Client: The target is an LUD domain-containing protein from Halobacteria.

Target sequence: MTTDSMKSTTEQFVDRLEEFGVSWTITRPDEAETAITSAATTPAVGVSPAIDGVSLPPTVDQALSPSTLDAAATGVTEATLGVADYGSLVIPTTRAGIEPVSLFADQHIAVLSERDIVPGMDDALAERGDAFRTDDWSGIIATGPSATADMGALVTGAHGPKTVHAIIVQS

Starting binder: MFELRPENLVFEFIDEDRGFYAQVFKNEDGTYLLRIRIVRPNFRHAVPVKSFKEALDLKDLVYSTFFG

A model of the two together, with the target as the first chain:
């Protein structure tokens, strides 16, 4: 056994993100607005993450319409889980707007809590799977920009993002 | 980068009664893409994997999680 077995779940997650060409930032809740502003190419649209202490900066337009979505260079959404062994993001699309925001713009910024990074897909499905299995849940599990782009082709009118940036919020 | 081309499809599993659809595509570089759609809930999953066996193991994990 090597000492690499001591990597944290977050370290494993970001290693896999880098493998698939996904950039990332680790930040605190009160710095998340600045982290989003720094990463986003304008014009930016978004749906506010359901993460305590996190709000969208004023430069991210939350008034979603076909014209603002079409014009946006960046879409900002939450991810409710990170899956470390695959570098996967779970993007809930139950809330109106998240799906087109995550798939239409060339850049997708996914905001997630570090506490919601789990070691493996089996952990995600076992520990958090009850939410996934409710009939009214909708969502995407995507790995890297290419996998997200393929999901975009499956959802009408979307091409998926060319780049993905993960903002990991430490509480 | 993965592209979803029909000629790259190497495996498909359909459980129409439960609304579970899985496809595996093989890319020219020898990697694979697993796609899963579940109709209810509206669950979509796309994951690059390193082997065909890994794709099928993951497909089985998702299927058993939702349908036992």
């Amino acid at each position: 056994m090597t000492t690499d077995s001591m990597k944290s779940t977050t370290e494993q997650f970001v290693d896999r993100l880098e493998e698939f060409g996904v950039s990332w930032t680790i930040t605190r809740p009160d710095e998340a607005e600045t982290a989003i502003t720094s990463a986003a190419t304008t014009p930016a649209v978004g749906v506010s993450p359901a993460i305590d202490g996190v709000s969208l900066p004023p430069t991210v337009d939350q008034a979603l319409s076909p014209s603002t979505l079409d014009a946006a260079a960046t879409g900002v959404t939450e991810a409710t889980l990170g899956v470390a062994d695959y570098g996967s993001l779970v993007i809930p699309t139950t809330r109106a707007g998240i799906e087109p925001v995550s798939l239409f713009a060339d850049q997708h910024i996914a905001v997630l809590s570090e506490r919601d990074i789990v070691p493996g897909m089996d952990d995600a499905l076992a520990e958090r799977g009850d939410a996934f299995r409710t009939d009214d849940w909708s969502g995407i599990i995507a790995t890297g920009p290419s996998a997200t782009a393929d999901m975009g082709a499956l959802v009408t009118g979307a091409h998926g993002p060319k780049t993905v940036h993960a903002i990991i919020v430490q509480s | 980068m993965f592209e979803l081309r029909p000629e790259n499809l190497v495996f498909e599993f359909i459980d129409e009664d439960r609304g579970f659809y899985a496809q595996v595509f093989k890319n020219e570089d020898g990697t694979y893409l697993l796609r899963i759609r579940i109709v209810r809930p509206n669950f979509r999953h796309a994951v690059p994997v390193k082997s065909f066996k890994e794709a099928l193991d993951l497909k089985d994990l998702v299927y058993s999680t939702f349908f036992g």

Consultant: The structures and binding effects here are all computed estimates that experiments would have to confirm.

Client: If the starting binder acquires R44A, which direction would binding move?

Consultant: Downward, the predictions say. Binder R44, on strand 4, hydrogen-bonds to target T93 and S138, forms a salt bridge with E99, and lies against I140, M151 and V155. Alanine lacks that reach and charge, which probably explains why this candidate has no reliable placement.

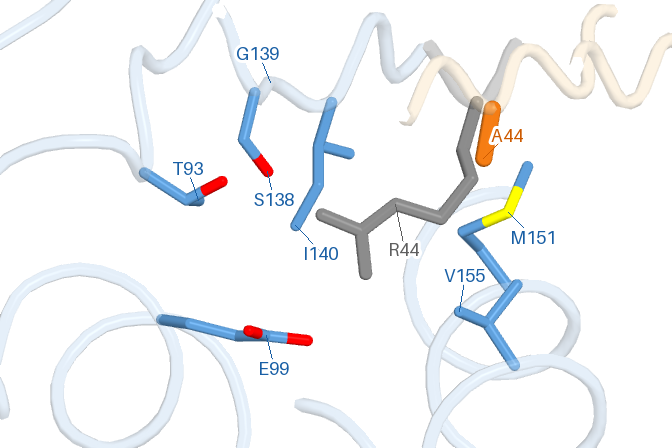
R44A beside target T93, E99 and M151, with the old side chain gray, the new one orange and target residues blue. Dashes in these pictures mark polar contacts in a single prediction; the discussion ignores those that don't recur across predictions.

Client: Does N42L cost us anything in binding?

Consultant: Yes, predicted binding falls. Binder N42 pairs its backbone with target W137 and G139 and hydrogen-bonds to S138. The leucine candidate's position is uncertain, but losing the polar side chain beside S138 is a plausible cause.

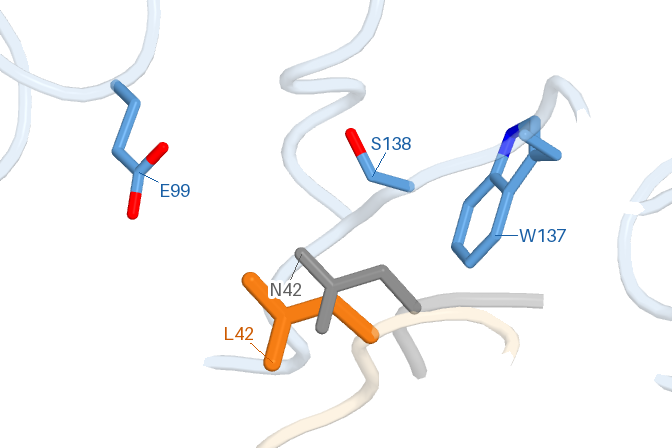
N42L near target E99, W137 and S138.

Client: Tell me whether the F66L candidate gains or loses affinity.

Consultant: It is predicted to lose a great deal. F66, on the binder's helix, rests against target F132 and R133. With leucine, no convincing complex emerges, suggesting that this patch needs the broad aromatic face.

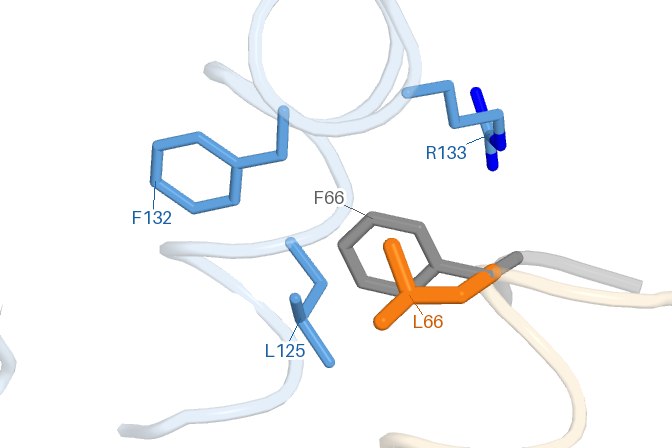
F66L near target L125, F132 and R133.

Client: Suppose we introduce R35L. Which way does binding go?

Consultant: Upward, as modelled, making this the running best. On binder strand 3, both side chains touch target L154, but leucine is presumably the better match for that nonpolar neighbor. New hydrogen bonds also link binder R44 to the backbone of target G139, and the backbones of binder A46 and target T143.

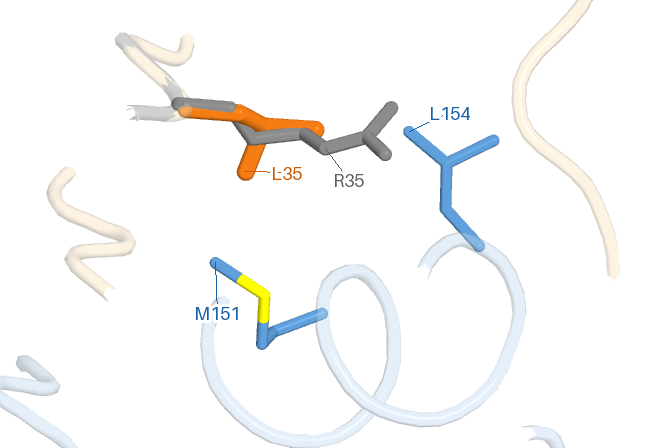
R35L near target M151 and L154.

Client: Do V47I and L61K together cost us binding?

Consultant: Yes, the predicted loss is large. Binder V47 contacts target Y86, while binder L61 sits against target M121, D122 and L125. Lysine's charge may be unwelcome between the two hydrophobic residues, despite the nearby aspartate. With two mutations and no trustworthy placement, that remains an inference.

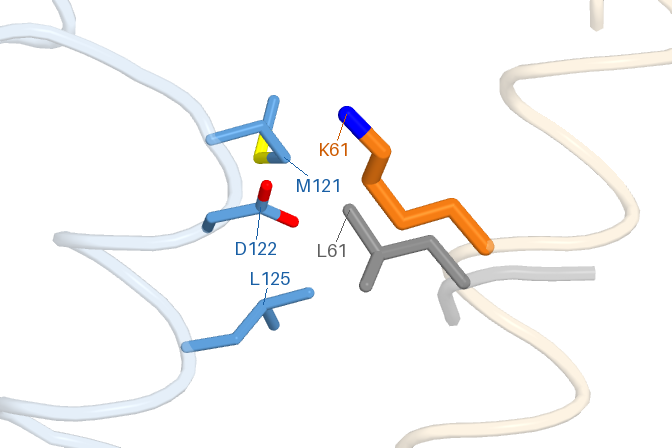
L61K near target M121, D122 and L125.

Client: Does the candidate with I36N and L61F gain or lose affinity?

Consultant: Computed affinity drops sharply. Binder I36 only grazes target M151, so a polar asparagine might instead unsettle the binder's own fold. Phenylalanine might crowd the patch that binder L61 occupies. The complex is too uncertain to show either effect, and neither mutation is isolated.

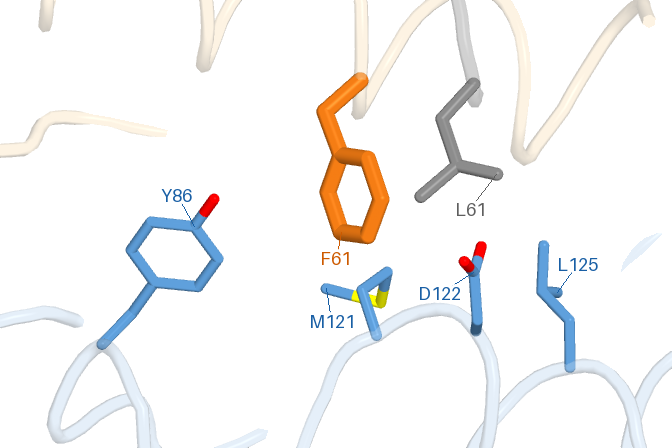
L61F near target Y86, M121, D122 and L125.

Client: If the running best acquires V47I alone, where would binding move?

Consultant: Probably nowhere; the prediction is about level, so the mutation is not kept. Isoleucine retains target Y86 and adds M121, I141 and A142, but binder L33 and H45 lose contacts, perhaps offsetting that. This points to L61K as the likelier problem in the earlier pair.

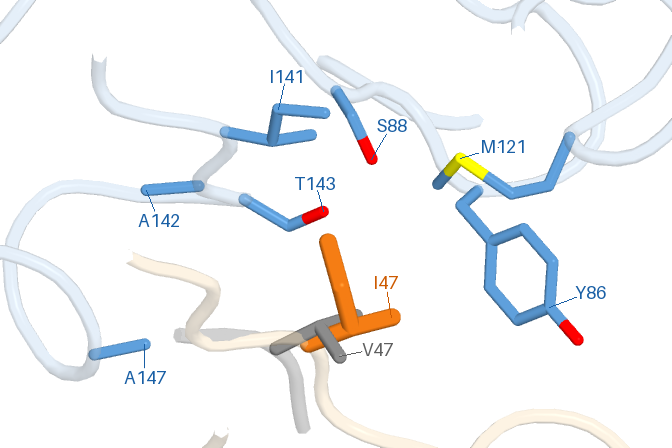
V47I near target Y86, M121, I141 and A142.

Client: Is there a binding cost to L58Y?

Consultant: Yes, binding is expected to weaken. Tyrosine touches target Y86 and M121, just as leucine does, but binder A46 loses its backbone bond to target T143, and binder L61 leaves target L125. The larger ring may shift how the helix and strand sit.

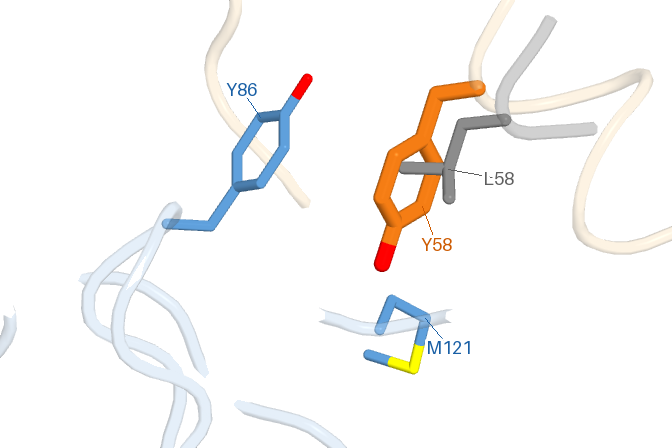
L58Y near target Y86 and M121.

Client: Tell me whether A46E gains or loses affinity.

Consultant: It loses heavily in the predictions. Binder A46 pairs its backbone with target I141 and T143 and tucks its methyl against A147 and M151. Glutamate yields no dependable binding mode, probably because a long, charged side chain fits poorly in that tight, nonpolar spot.

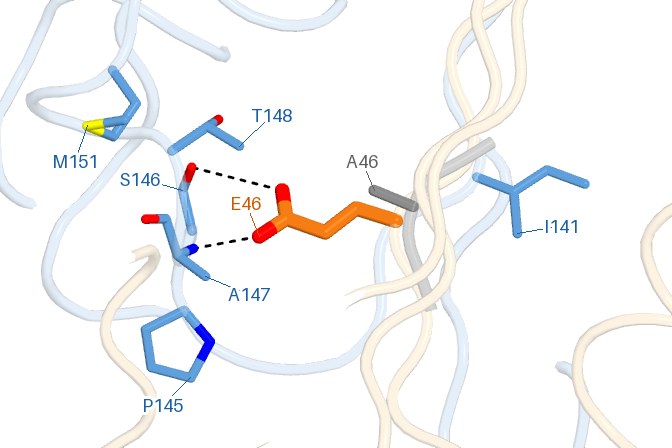
A46E near target I141, A147 and M151.

Client: With R40K and E54V added, which direction would binding take?

Consultant: Downward, by the computed estimate. Binder R40, in a loop, forms a salt bridge with target D135; lysine keeps the contact without the bridge. On the helix, binder E54 hydrogen-bonds to target Y86, which valine only brushes. Either lost polar interaction could be responsible.

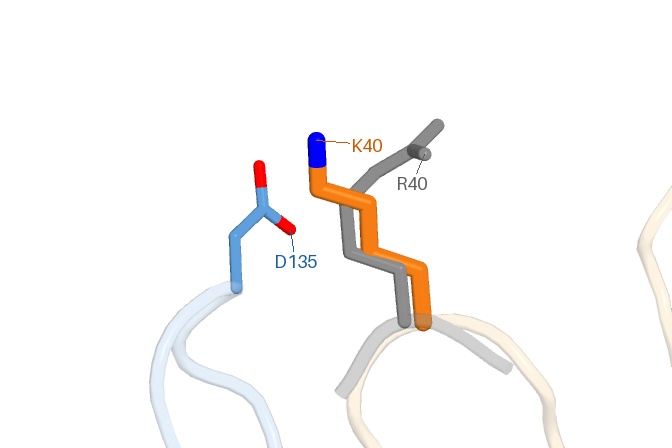
R40K beside target D135.

Client: Does A46F cost us anything?

Consultant: Yes, much of the predicted binding. Where alanine nestles against target A147 and M151, phenylalanine leaves the binder without a credible placement. Since both a charged and a hydrophobic replacement fail, size looks like the shared problem.

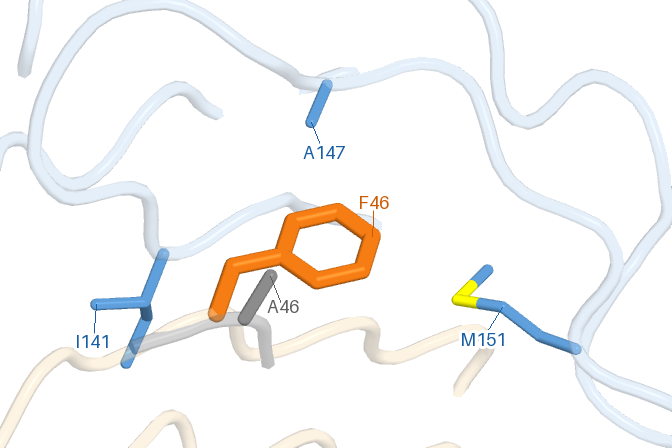
A46F near target I141, A147 and M151.

Client: Does combining F25Y and H45L raise or lower affinity?

Consultant: It raises predicted affinity greatly, and both mutations join R35L in the running best. Binder position 25, on strand 2, has no consistent target contact with either ring. Binder H45 touches target M121 and I141, whereas leucine keeps only I141, and binder V49 now meets target Y86. Leucine may suit this hydrophobic surface better, but the contacts don't explain so large a gain or separate the mutations.

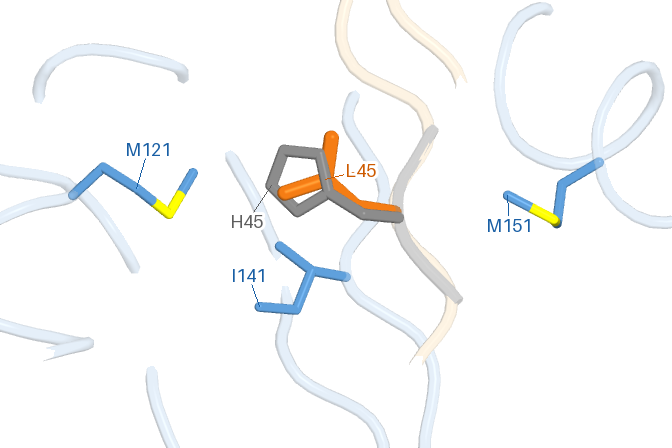
H45L near target M121, I141 and M151.

Client: Imagine the running best takes on F2W and F66W. Where does binding go?

Consultant: Down, in the predictions. Binder F2 lies against target D150, a contact tryptophan does not maintain. Binder W66 keeps target F132 and hydrogen-bonds to its backbone, but gives up R133. Binder N42 also loses its backbone bond to target W137. Extra bulk at either site may be disturbing the fit.

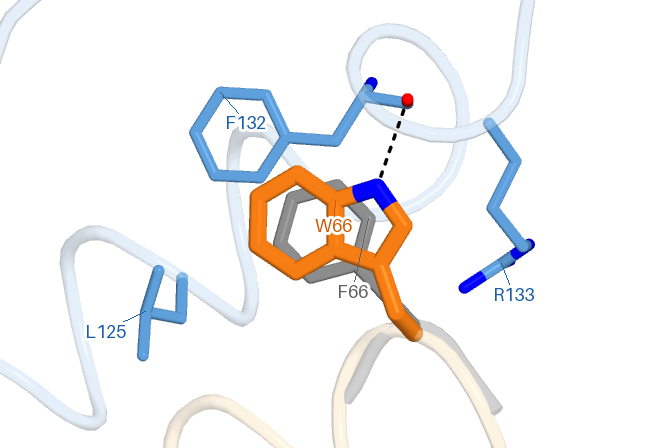
F66W near target L125, F132 and R133.

Client: Do we sacrifice binding with M1H and V47I?

Consultant: No, modelled binding improves, and both are carried forward. Binder M1 only skims target S146 and A149, while H1 makes a backbone hydrogen bond to S146 and rests on A149 and D150. Binder position 47 touches target Y86 either way. The new contacts hint at M1H, but V47I's earlier neutral result comes from a different background, so the credit stays with the pair.

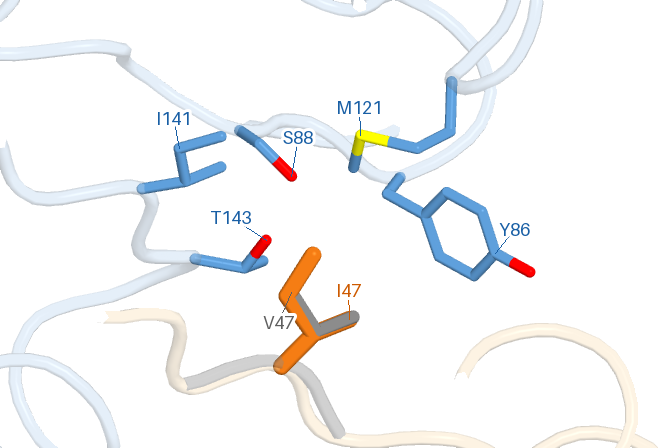
V47I near target Y86, M121 and I141.

Client: Tell me whether R44W with F66W gains or loses affinity.

Consultant: It loses predicted affinity. Binder W44 preserves the backbone pairing and still touches target M151 and V155, but arginine's bonds to T93 and E99 disappear. Binder W66 again lacks the contact with target R133. Both changes may contribute.

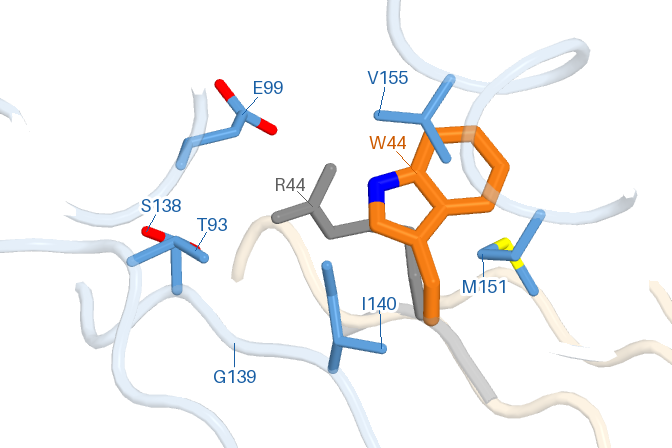
R44W near target T93, E99, M151 and V155.

Client: If we add N42K and R44K, which way would binding move?

Consultant: The expected direction is downward. Binder K42 forms a salt bridge with target E99, but loses the hydrogen bonds to W137 and S138. Binder K44 stays positive yet bonds to neither target T93 nor E99. Charge alone apparently cannot replace the original network.

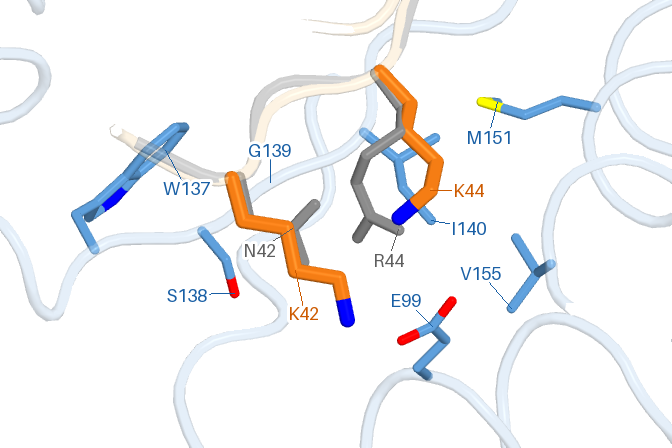
R44K and N42K near target E99, W137, S138 and M151.

Client: Does R44Y cost us binding?

Consultant: Yes, computed binding declines. Tyrosine retains the backbone pairing and the packing against target I140, M151 and V155, but not the links to T93 and E99. Binder H1, L35 and R40 lose interactions too. Across these replacements, arginine seems to stand out for combining a long nonpolar stem with a charged, branched hydrogen-bonding tip.

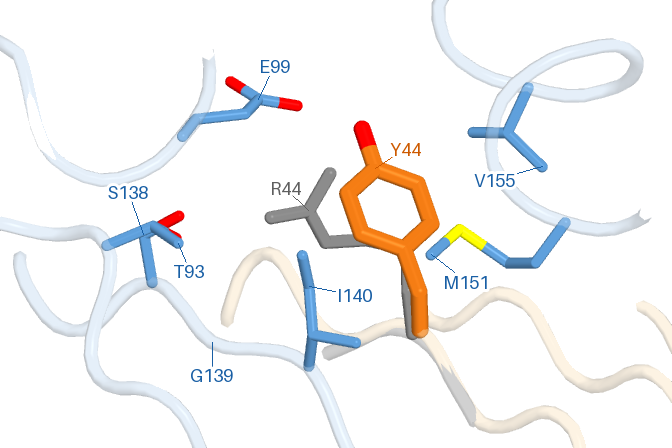
R44Y near target T93, E99, I140 and M151.

Client: Which candidate is best overall?

Consultant: The one carrying M1H, F25Y, R35L, H45L and V47I. It is predicted to bind far better than the starting binder, with a confidently modelled interface.

Final sequence: HFELRPENLVFEFIDEDRGFYAQVYKNEDGTYLLLIRIVRPNFRLAIPVKSFKEALDLKDLVYSTFFG

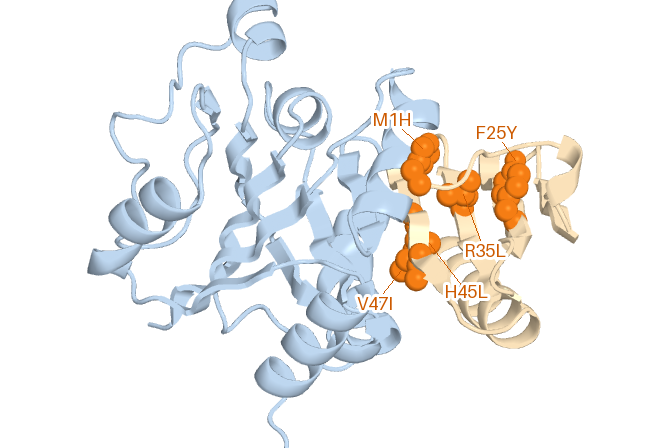
The whole final complex, with the target pale blue, the binder pale orange and side chains that differ from the start as orange spheres.

Client: What does this target want from a binder?

Consultant: The predictions favor a binder strand, centered on positions 42 to 46, that pairs its backbone with target W137, G139, I141 and T143. Along it, they favor asparagine at 42 for target S138, arginine at 44 for target T93 and E99, and a small alanine at 46.

Around that strand, they favor well-fitted hydrophobic side chains: leucine at 35 against target L154, leucines at 58 and 61 over target Y86, M121 and L125, and phenylalanine at 66 against target F132 and R133. Binder Y25 with L45, H1 with I47, and R40 with E54 are supported only as pairs.

They argue against enlarging binder position 46, replacing R44, putting leucine at 42 or 66, or putting tyrosine at 58. More tentatively, because those mutations come in combinations, they also disfavor charge or extra bulk at 61 and tryptophan at 66.